Researcher: The site on this 4-carboxymuconolactone decarboxylase is a greasy helical surface bordered by charges. How does a small binder cover the hydrocarbon while accommodating the charged rim?

The target is: MTDEEHFEKGLTMLRTMVGDAEADRIRHGWRDMSPDLERFILEFVAGRIWTRSTLDLKTRSLSTIAVLMALGRTSALELNVRMALGNGATKEEIFEVMLHMAPYAGFPAVWDGMKIASRIFSEGRTP

The starting minibinder is: SEKEAVRRMMKVLFPEFGPELGREMSEEFEEFMEENEDVDDDAEFYEELLKFFDFLDELIEENQ

Computed backbone of the complex, before any changes:
């Protein structure tokens, strides 16, 4: 599979998870920082990693949320909460993952993560 | 229901703030839930919940 094929597969993946309008907003933000950044994320992250079948997309999303919350990566966490909903995770499952991390990430990280998730849930979007 | 799920999560989290603050947060949360009992739209409920979290952040700061 060529780099271009991975890029298109990654873009399709992103659009499927968050919808066309949101995907365009996100990828254009990456492109504005650097066209190479947009290509790397869509070709590699989305196109080569997230397309792997060993873990289903819901499991990948929930795992990603856990680490981003623990590291305090607020912007990436917002995106990945949207993606988790698009990949079939329920709001309850997302909160449960965050709560599950309390012994490992600490309650302040969990508190911040739940506030971020609540903001996304308040938007009324359902993938 | 979304409200029941949120209630269960808060029940686990609030005690971790300690016996005094946790109890106060729980009491405020139950009042919040009662005041929003009639909110049927999930997005509207989470919008109100986010405002309530901002209130709790203020409460947490005052007790630190």
């Amino acid at each position: 599979m060529t780099d271009e094929e991975h890029f298109e597969k990654g873009l399709t993946m992103l659009r499927t998870m968050v919808g066309d309008a949101e995907a365009d907003r996100i990828r254009h933000g990456w492109r504005d920082m650097s066209p190479d950044l947009e290509r790397f994320i869509l070709e590699f992250v989305a196109g080569r990693i997230w397309t792997r079948s060993t873990l289903d997309l819901k499991t990948r999303s929930l795992s990603t949320i856990a680490v981003l919350m623990a590291l305090g990566r607020t912007s990436a966490l917002e995106l990945n909460v949207r993606m988790a909903l698009g990949n079939g995770a329920t709001k309850e499952e997302i909160f449960e993952v965050m709560l599950h991390m309390a012994p490992y990430a600490g309650f302040p990280a969990v508190w911040d993560g739940m506030k971020i998730a609540s903001r996304i849930f308040s938007e009324g979007r359902t993938p | 229901s979304e409200k029941e799920a949120v209630r269960r999560m808060m029940k686990v989290l609030f005690p971790e703030f300690g016996p005094e603050l946790g109890r106060e947060m729980s009491e405020e949360f139950e009042e919040f839930m009662e005041e929003n009992e009639d909110v049927d739209d999930d997005a509207e409920f989470y919008e109100e919940l986010l405002k309530f979290f901002d209130f709790l952040d203020e409460l947490i700061e005052e007790n630190q």

Modeller: Its first and third helices lie across the target's F95, L99, F107 and W111, with salt bridges to K91 and K115. Every residue we name above position 64 is the target's; the rest are the binder's. However plausible they seem, all these structures and binding effects are computed, not measured.

Researcher: E16, in the first helix, rests against F107. Would E to R at position 16 change binding?

Modeller: Yes, predicted binding is far weaker. The variant has no reliable docked arrangement, so contacts cannot say why.

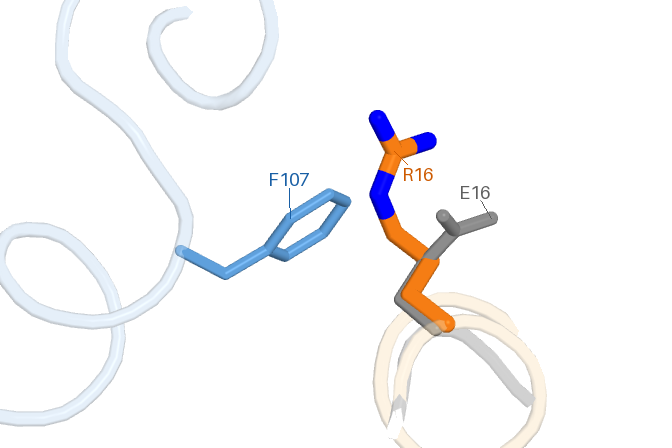
E to R at position 16 near F107, overlaid on the earlier pose, with the old side chain gray, the new orange and the target blue. These views use one predicted model apiece and draw its polar contacts as dashes; the text follows the consensus of the predictions, so the two can differ.

Researcher: V6 only grazes F95. Does V to I at position 6 weaken the binder?

Modeller: Not weaker, just equivalent in the prediction. Isoleucine reaches F95 properly, but that extra contact apparently adds little.

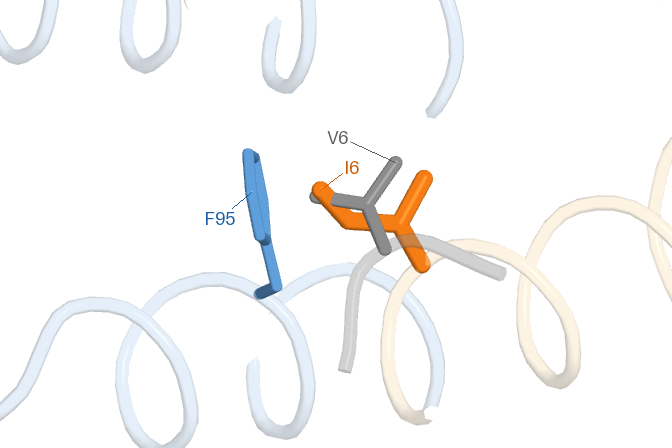
V to I at position 6, beside F95.

Researcher: A43, in the third helix, sits against S122. Is A to H at position 43 better or worse?

Modeller: Neither; it is predicted to stay comparable. Histidine hydrogen-bonds to the backbone of F121 and G124, but contacts elsewhere shift, perhaps offsetting any gain.

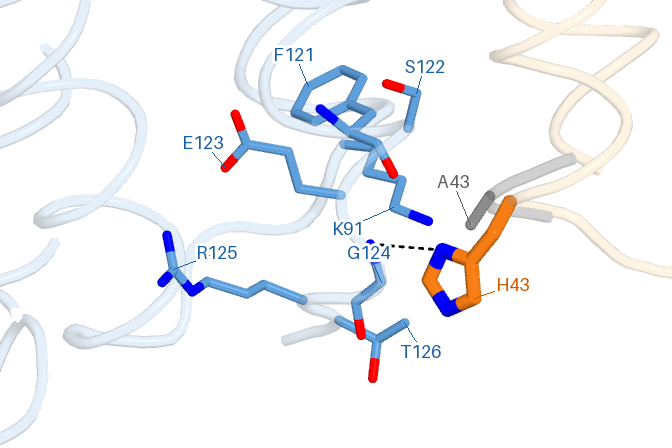
A to H at position 43, near F121, S122 and G124.

Researcher: L50 lies against K115 and R119. Would L to V at position 50 make a difference?

Modeller: Yes, predicted binding is far stronger, and this becomes the incumbent. Valine touches S118 and R119, while M9 gains M114, L13 gains W111 and R8 pairs with E92. The shorter side chain probably lets both helices settle more snugly.

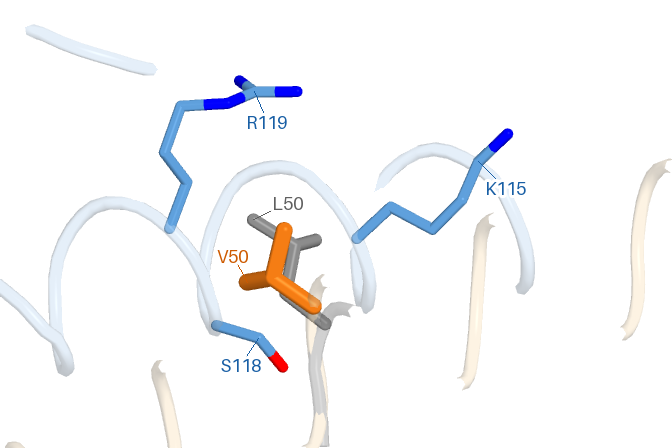
L to V at position 50, with K115, S118 and R119.

Researcher: F14, in the first helix, leans on W111. Does F to H at position 14 cost binding?

Modeller: Yes, it is predicted to be weaker. Histidine hardly reaches W111; a smaller, more polar ring is presumably a poorer cover for the indole.

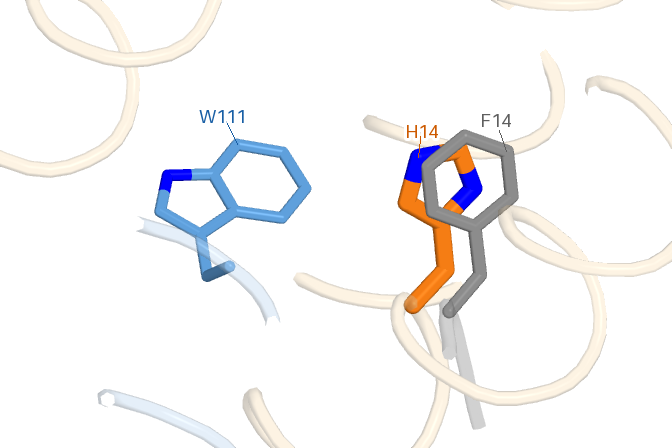
F to H at position 14, beside W111.

Researcher: In the incumbent, A43 touches S122 and R125. Does A to L at position 43 help or hurt?

Modeller: It hurts greatly in the prediction, leaving no trustworthy pose. Since histidine is tolerated in the starting design, size alone is an unlikely explanation. Leucine's inability to hydrogen-bond at this polar edge may matter.

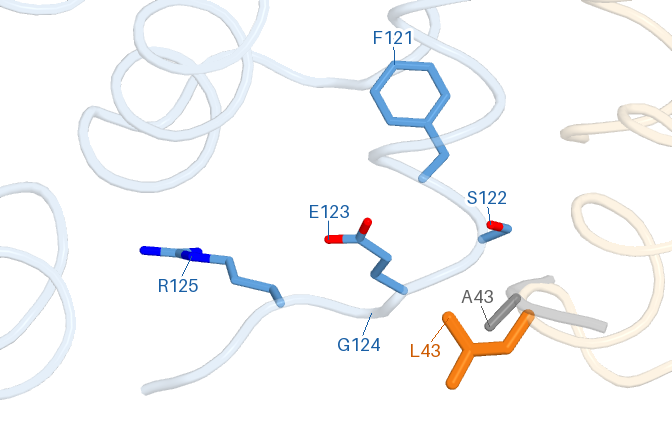
A to L at position 43, near S122 and R125.

Researcher: D57, in the third helix, hydrogen-bonds to W111 and forms a salt bridge with K115. Would D to E at position 57 alter binding?

Modeller: Yes, the modelled binding weakens. Glutamate keeps both interactions, but L13 and F14 lose W111, and M9 loses L99. The extra methylene may push the first helix out of place.

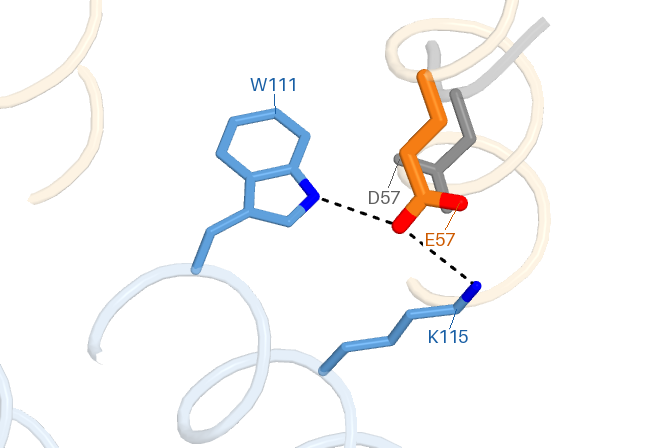
D to E at position 57, with W111 and K115.

Researcher: E2, near the amino terminus, touches K91. Is E to F at position 2 a weaker binder?

Modeller: Yes, far weaker by prediction. Phenylalanine merely brushes E92, and the bridge from R8 to E92 disappears. An aromatic ring probably suits this charged rim poorly.

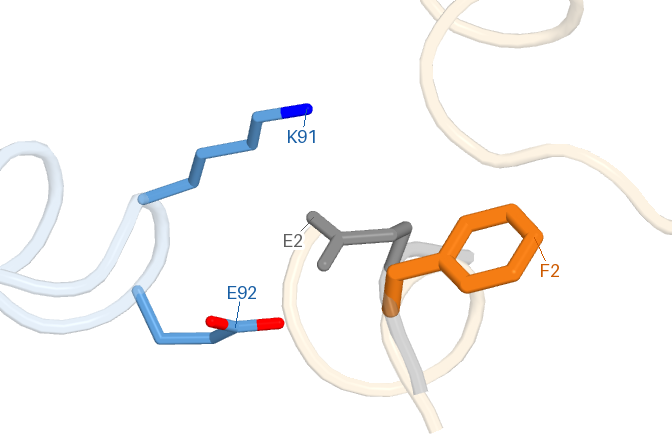
E to F at position 2, near K91 and E92.

Researcher: Take E to D at position 2, again beside K91, with F to L at position 52, which has no lasting target contact. Better or worse?

Modeller: A better binder, as predicted, and the new incumbent. D2 only skims K91 and E92, and L52 stays off the target. V6 gains F95 and D42 bridges to K91, though R8 loses its bridge. Neither mutation can be credited alone.

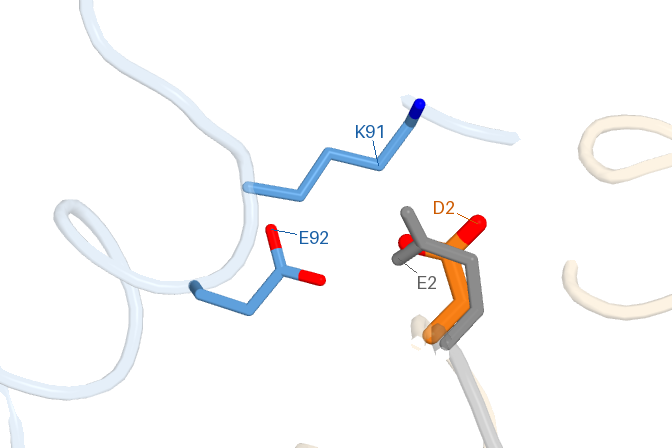
E to D at position 2, near K91 and E92.

Researcher: Y46, in the third helix, nestles among K91, F95, S118, F121 and S122. Would Y to W at position 46 change things?

Modeller: Yes, computed binding is far weaker. Tryptophan keeps those neighbours, but V6 loses F95, M9 loses M114 and L13 loses V110. The larger ring may wedge the first helix away.

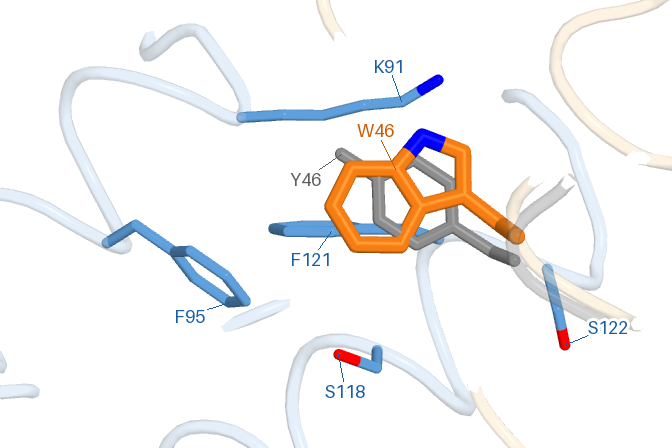
Y to W at position 46, among K91, F95, S118, F121 and S122.

Researcher: S1 and R8 both graze E92. Does S to Q at position 1, with R to E at position 8, weaken binding?

Modeller: Yes, the predicted loss is large. Q1 still grazes E92, E8 has no stable contact, and L13 loses W111. Repulsion between E8 and E92 is plausible, but the mutations are not separated.

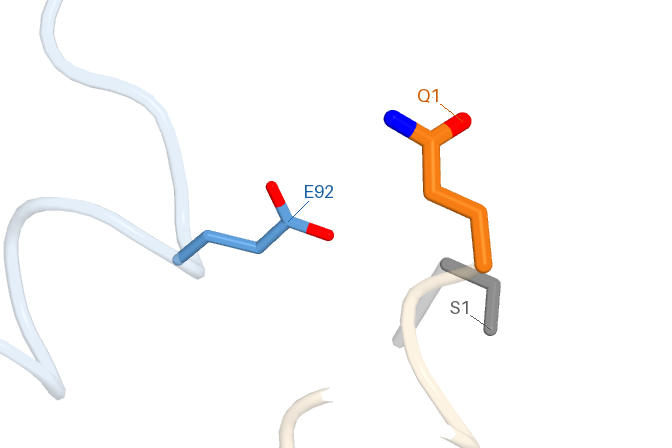
S to Q at position 1, near E92.

Researcher: M25, in the second helix, touches W111, and V50 touches S118 and R119. Is M to I at position 25, with V to Y at position 50, better or worse?

Modeller: Much worse, the prediction says. I25 scarcely meets W111, and although Y50 adds K115, both L13 and F14 lose W111. Crowding at 50 would fit valine's advantage over leucine, but losing methionine's reach could also contribute.

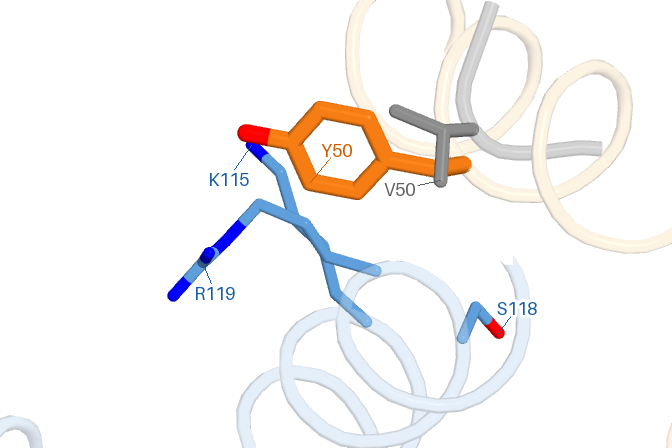
V to Y at position 50, with K115, S118 and R119.

Researcher: A5 contacts E92, and L49 brushes S118. Would A to E at position 5, with L to F at position 49, affect binding?

Modeller: Yes, it is expected to weaken. E5 keeps E92 but approaches the like-charged E96, F49 reaches F95, and L13 loses V110 and W111. Repulsion, added bulk or both could be responsible.

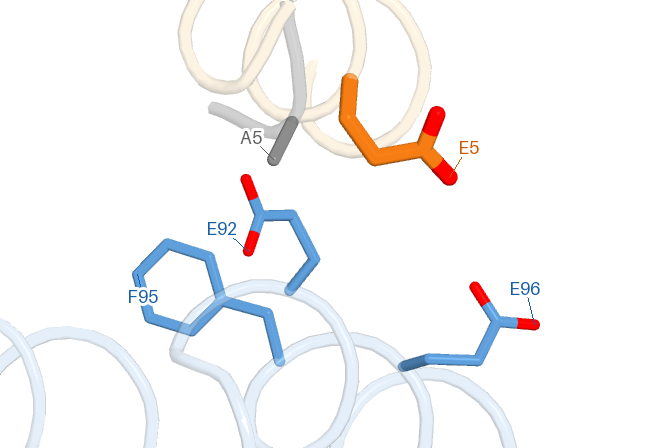
A to E at position 5, near E92, F95 and E96.

Researcher: D41 sits in a loop without persistent target contact. Does D to K at position 41 weaken the binder?

Modeller: No, the predictions are equivalent. Lysine also stays clear of the target. R8 bridges to E92 and E96 while some packing is lost, with no evident net benefit.

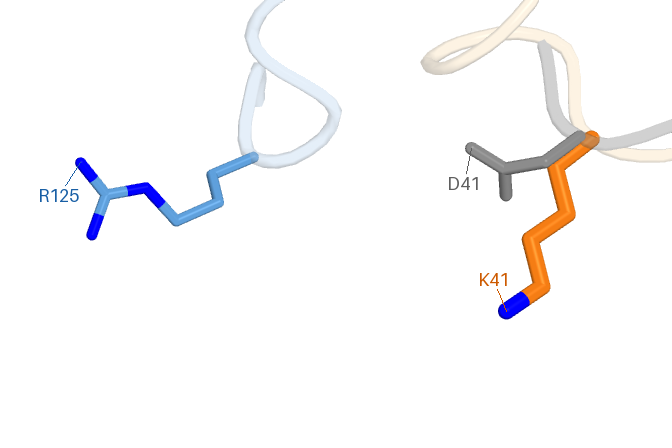
D to K at position 41, with the target's R125.

Researcher: F17, in the first helix, rests on W111. Is F to Y at position 17 better or worse?

Modeller: A worse binder in the model. Tyrosine keeps only marginal contact with W111, perhaps because its hydroxyl is awkward to bury there.

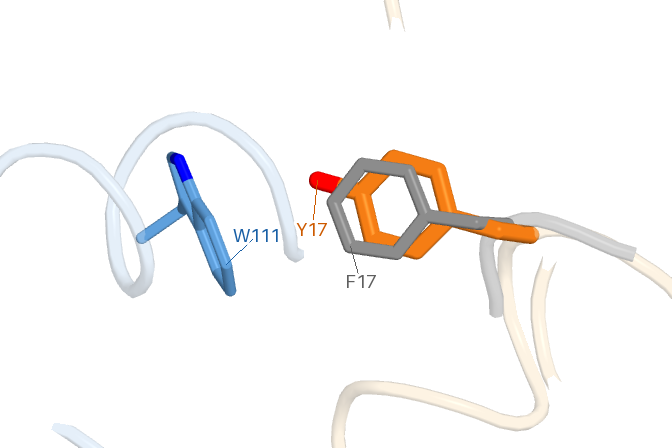
F to Y at position 17, beside W111.

Researcher: F53, in the third helix, presses against W111, M114 and K115. Would F to M at position 53 shift binding?

Modeller: Yes, predicted binding is stronger, making this the incumbent. Methionine keeps those partners, and D54 gains a salt bridge to K115. A flexible chain may fit better than a rigid ring. The bridge is unlikely to be the whole reason, since it also appears in variants predicted to be weaker.

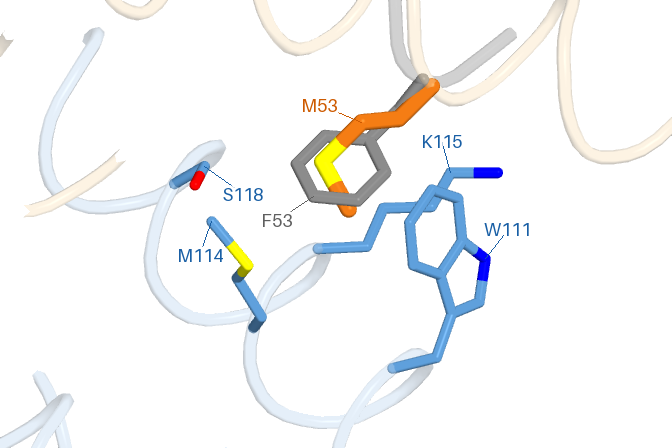
F to M at position 53, with W111, M114 and K115.

Researcher: A5 now just skims E92 and F95. Does A to L at position 5 weaken binding?

Modeller: No, computed binding is about equal. Leucine contacts K91, E92 and F95, but V6 loses F95 and M114, so it seems to trade one contact for another.

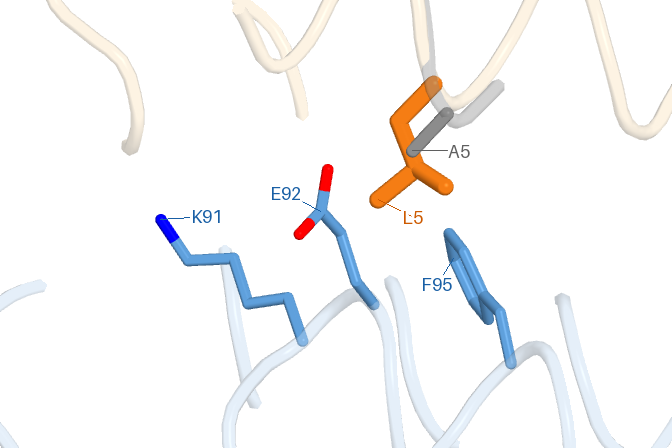
A to L at position 5, with K91, E92 and F95.

Researcher: With M53 present, Y46 still meets K91, F95, S118, F121 and S122. Is Y to W at position 46 better or worse here?

Modeller: Far worse again in the prediction. Tryptophan retains the neighbours, but V6 loses F95 and M114, and M9 loses L99, which again suggests a displaced first helix.

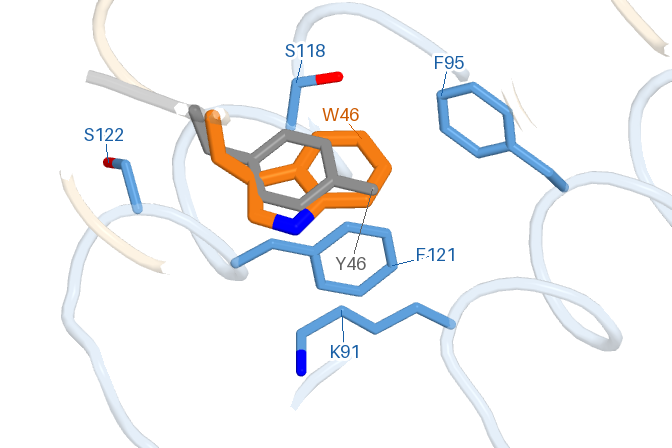
Y to W at position 46 in the M53 design, among K91, F95, S118, F121 and S122.

Researcher: Which design comes out best overall?

Modeller: The one carrying D2, V50, L52 and M53. Its interface is modelled with confidence, and it is predicted to bind far better than the start.

Its sequence is: SDKEAVRRMMKVLFPEFGPELGREMSEEFEEFMEENEDVDDDAEFYEELVKLMDFLDELIEENQ

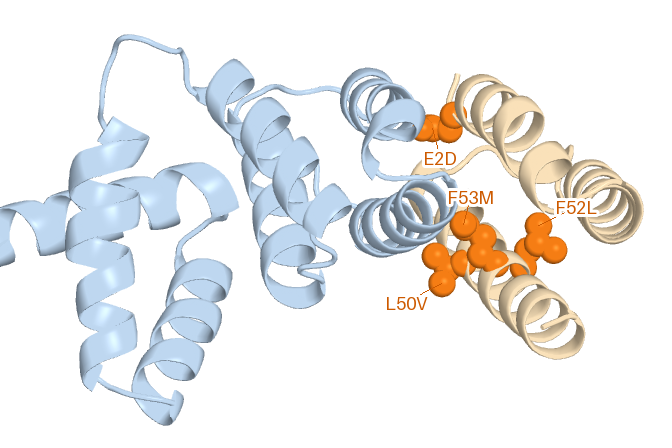
The final complex, with the target pale blue, the binder pale orange and side chains that differ from the start as orange spheres.

Researcher: So what does this target want from a binder?

Modeller: The predictions favor a hydrophobic collar around W111, formed by M10, F14, F17, M25, M53, L56 and I60, with plain phenylalanines at 14 and 17 and flexible methionine at 53. V6, M9, V12 and L13 cover the adjoining patch of F95, L99, F107, V110 and M114. Fit appears to matter more than bulk: tyrosine rather than tryptophan at 46, compact valine at 50, and aspartate rather than glutamate at 57.

At the rim, they favor acids facing the target's lysines, D2 and D42 at K91, and D54 and D57 at K115. They argue against phenylalanine at 2, arginine at 16 and leucine at 43, and, less certainly, against new acids near E92 and E96. Above all, they disfavor enlarging one side chain at the expense of its neighbours' packing.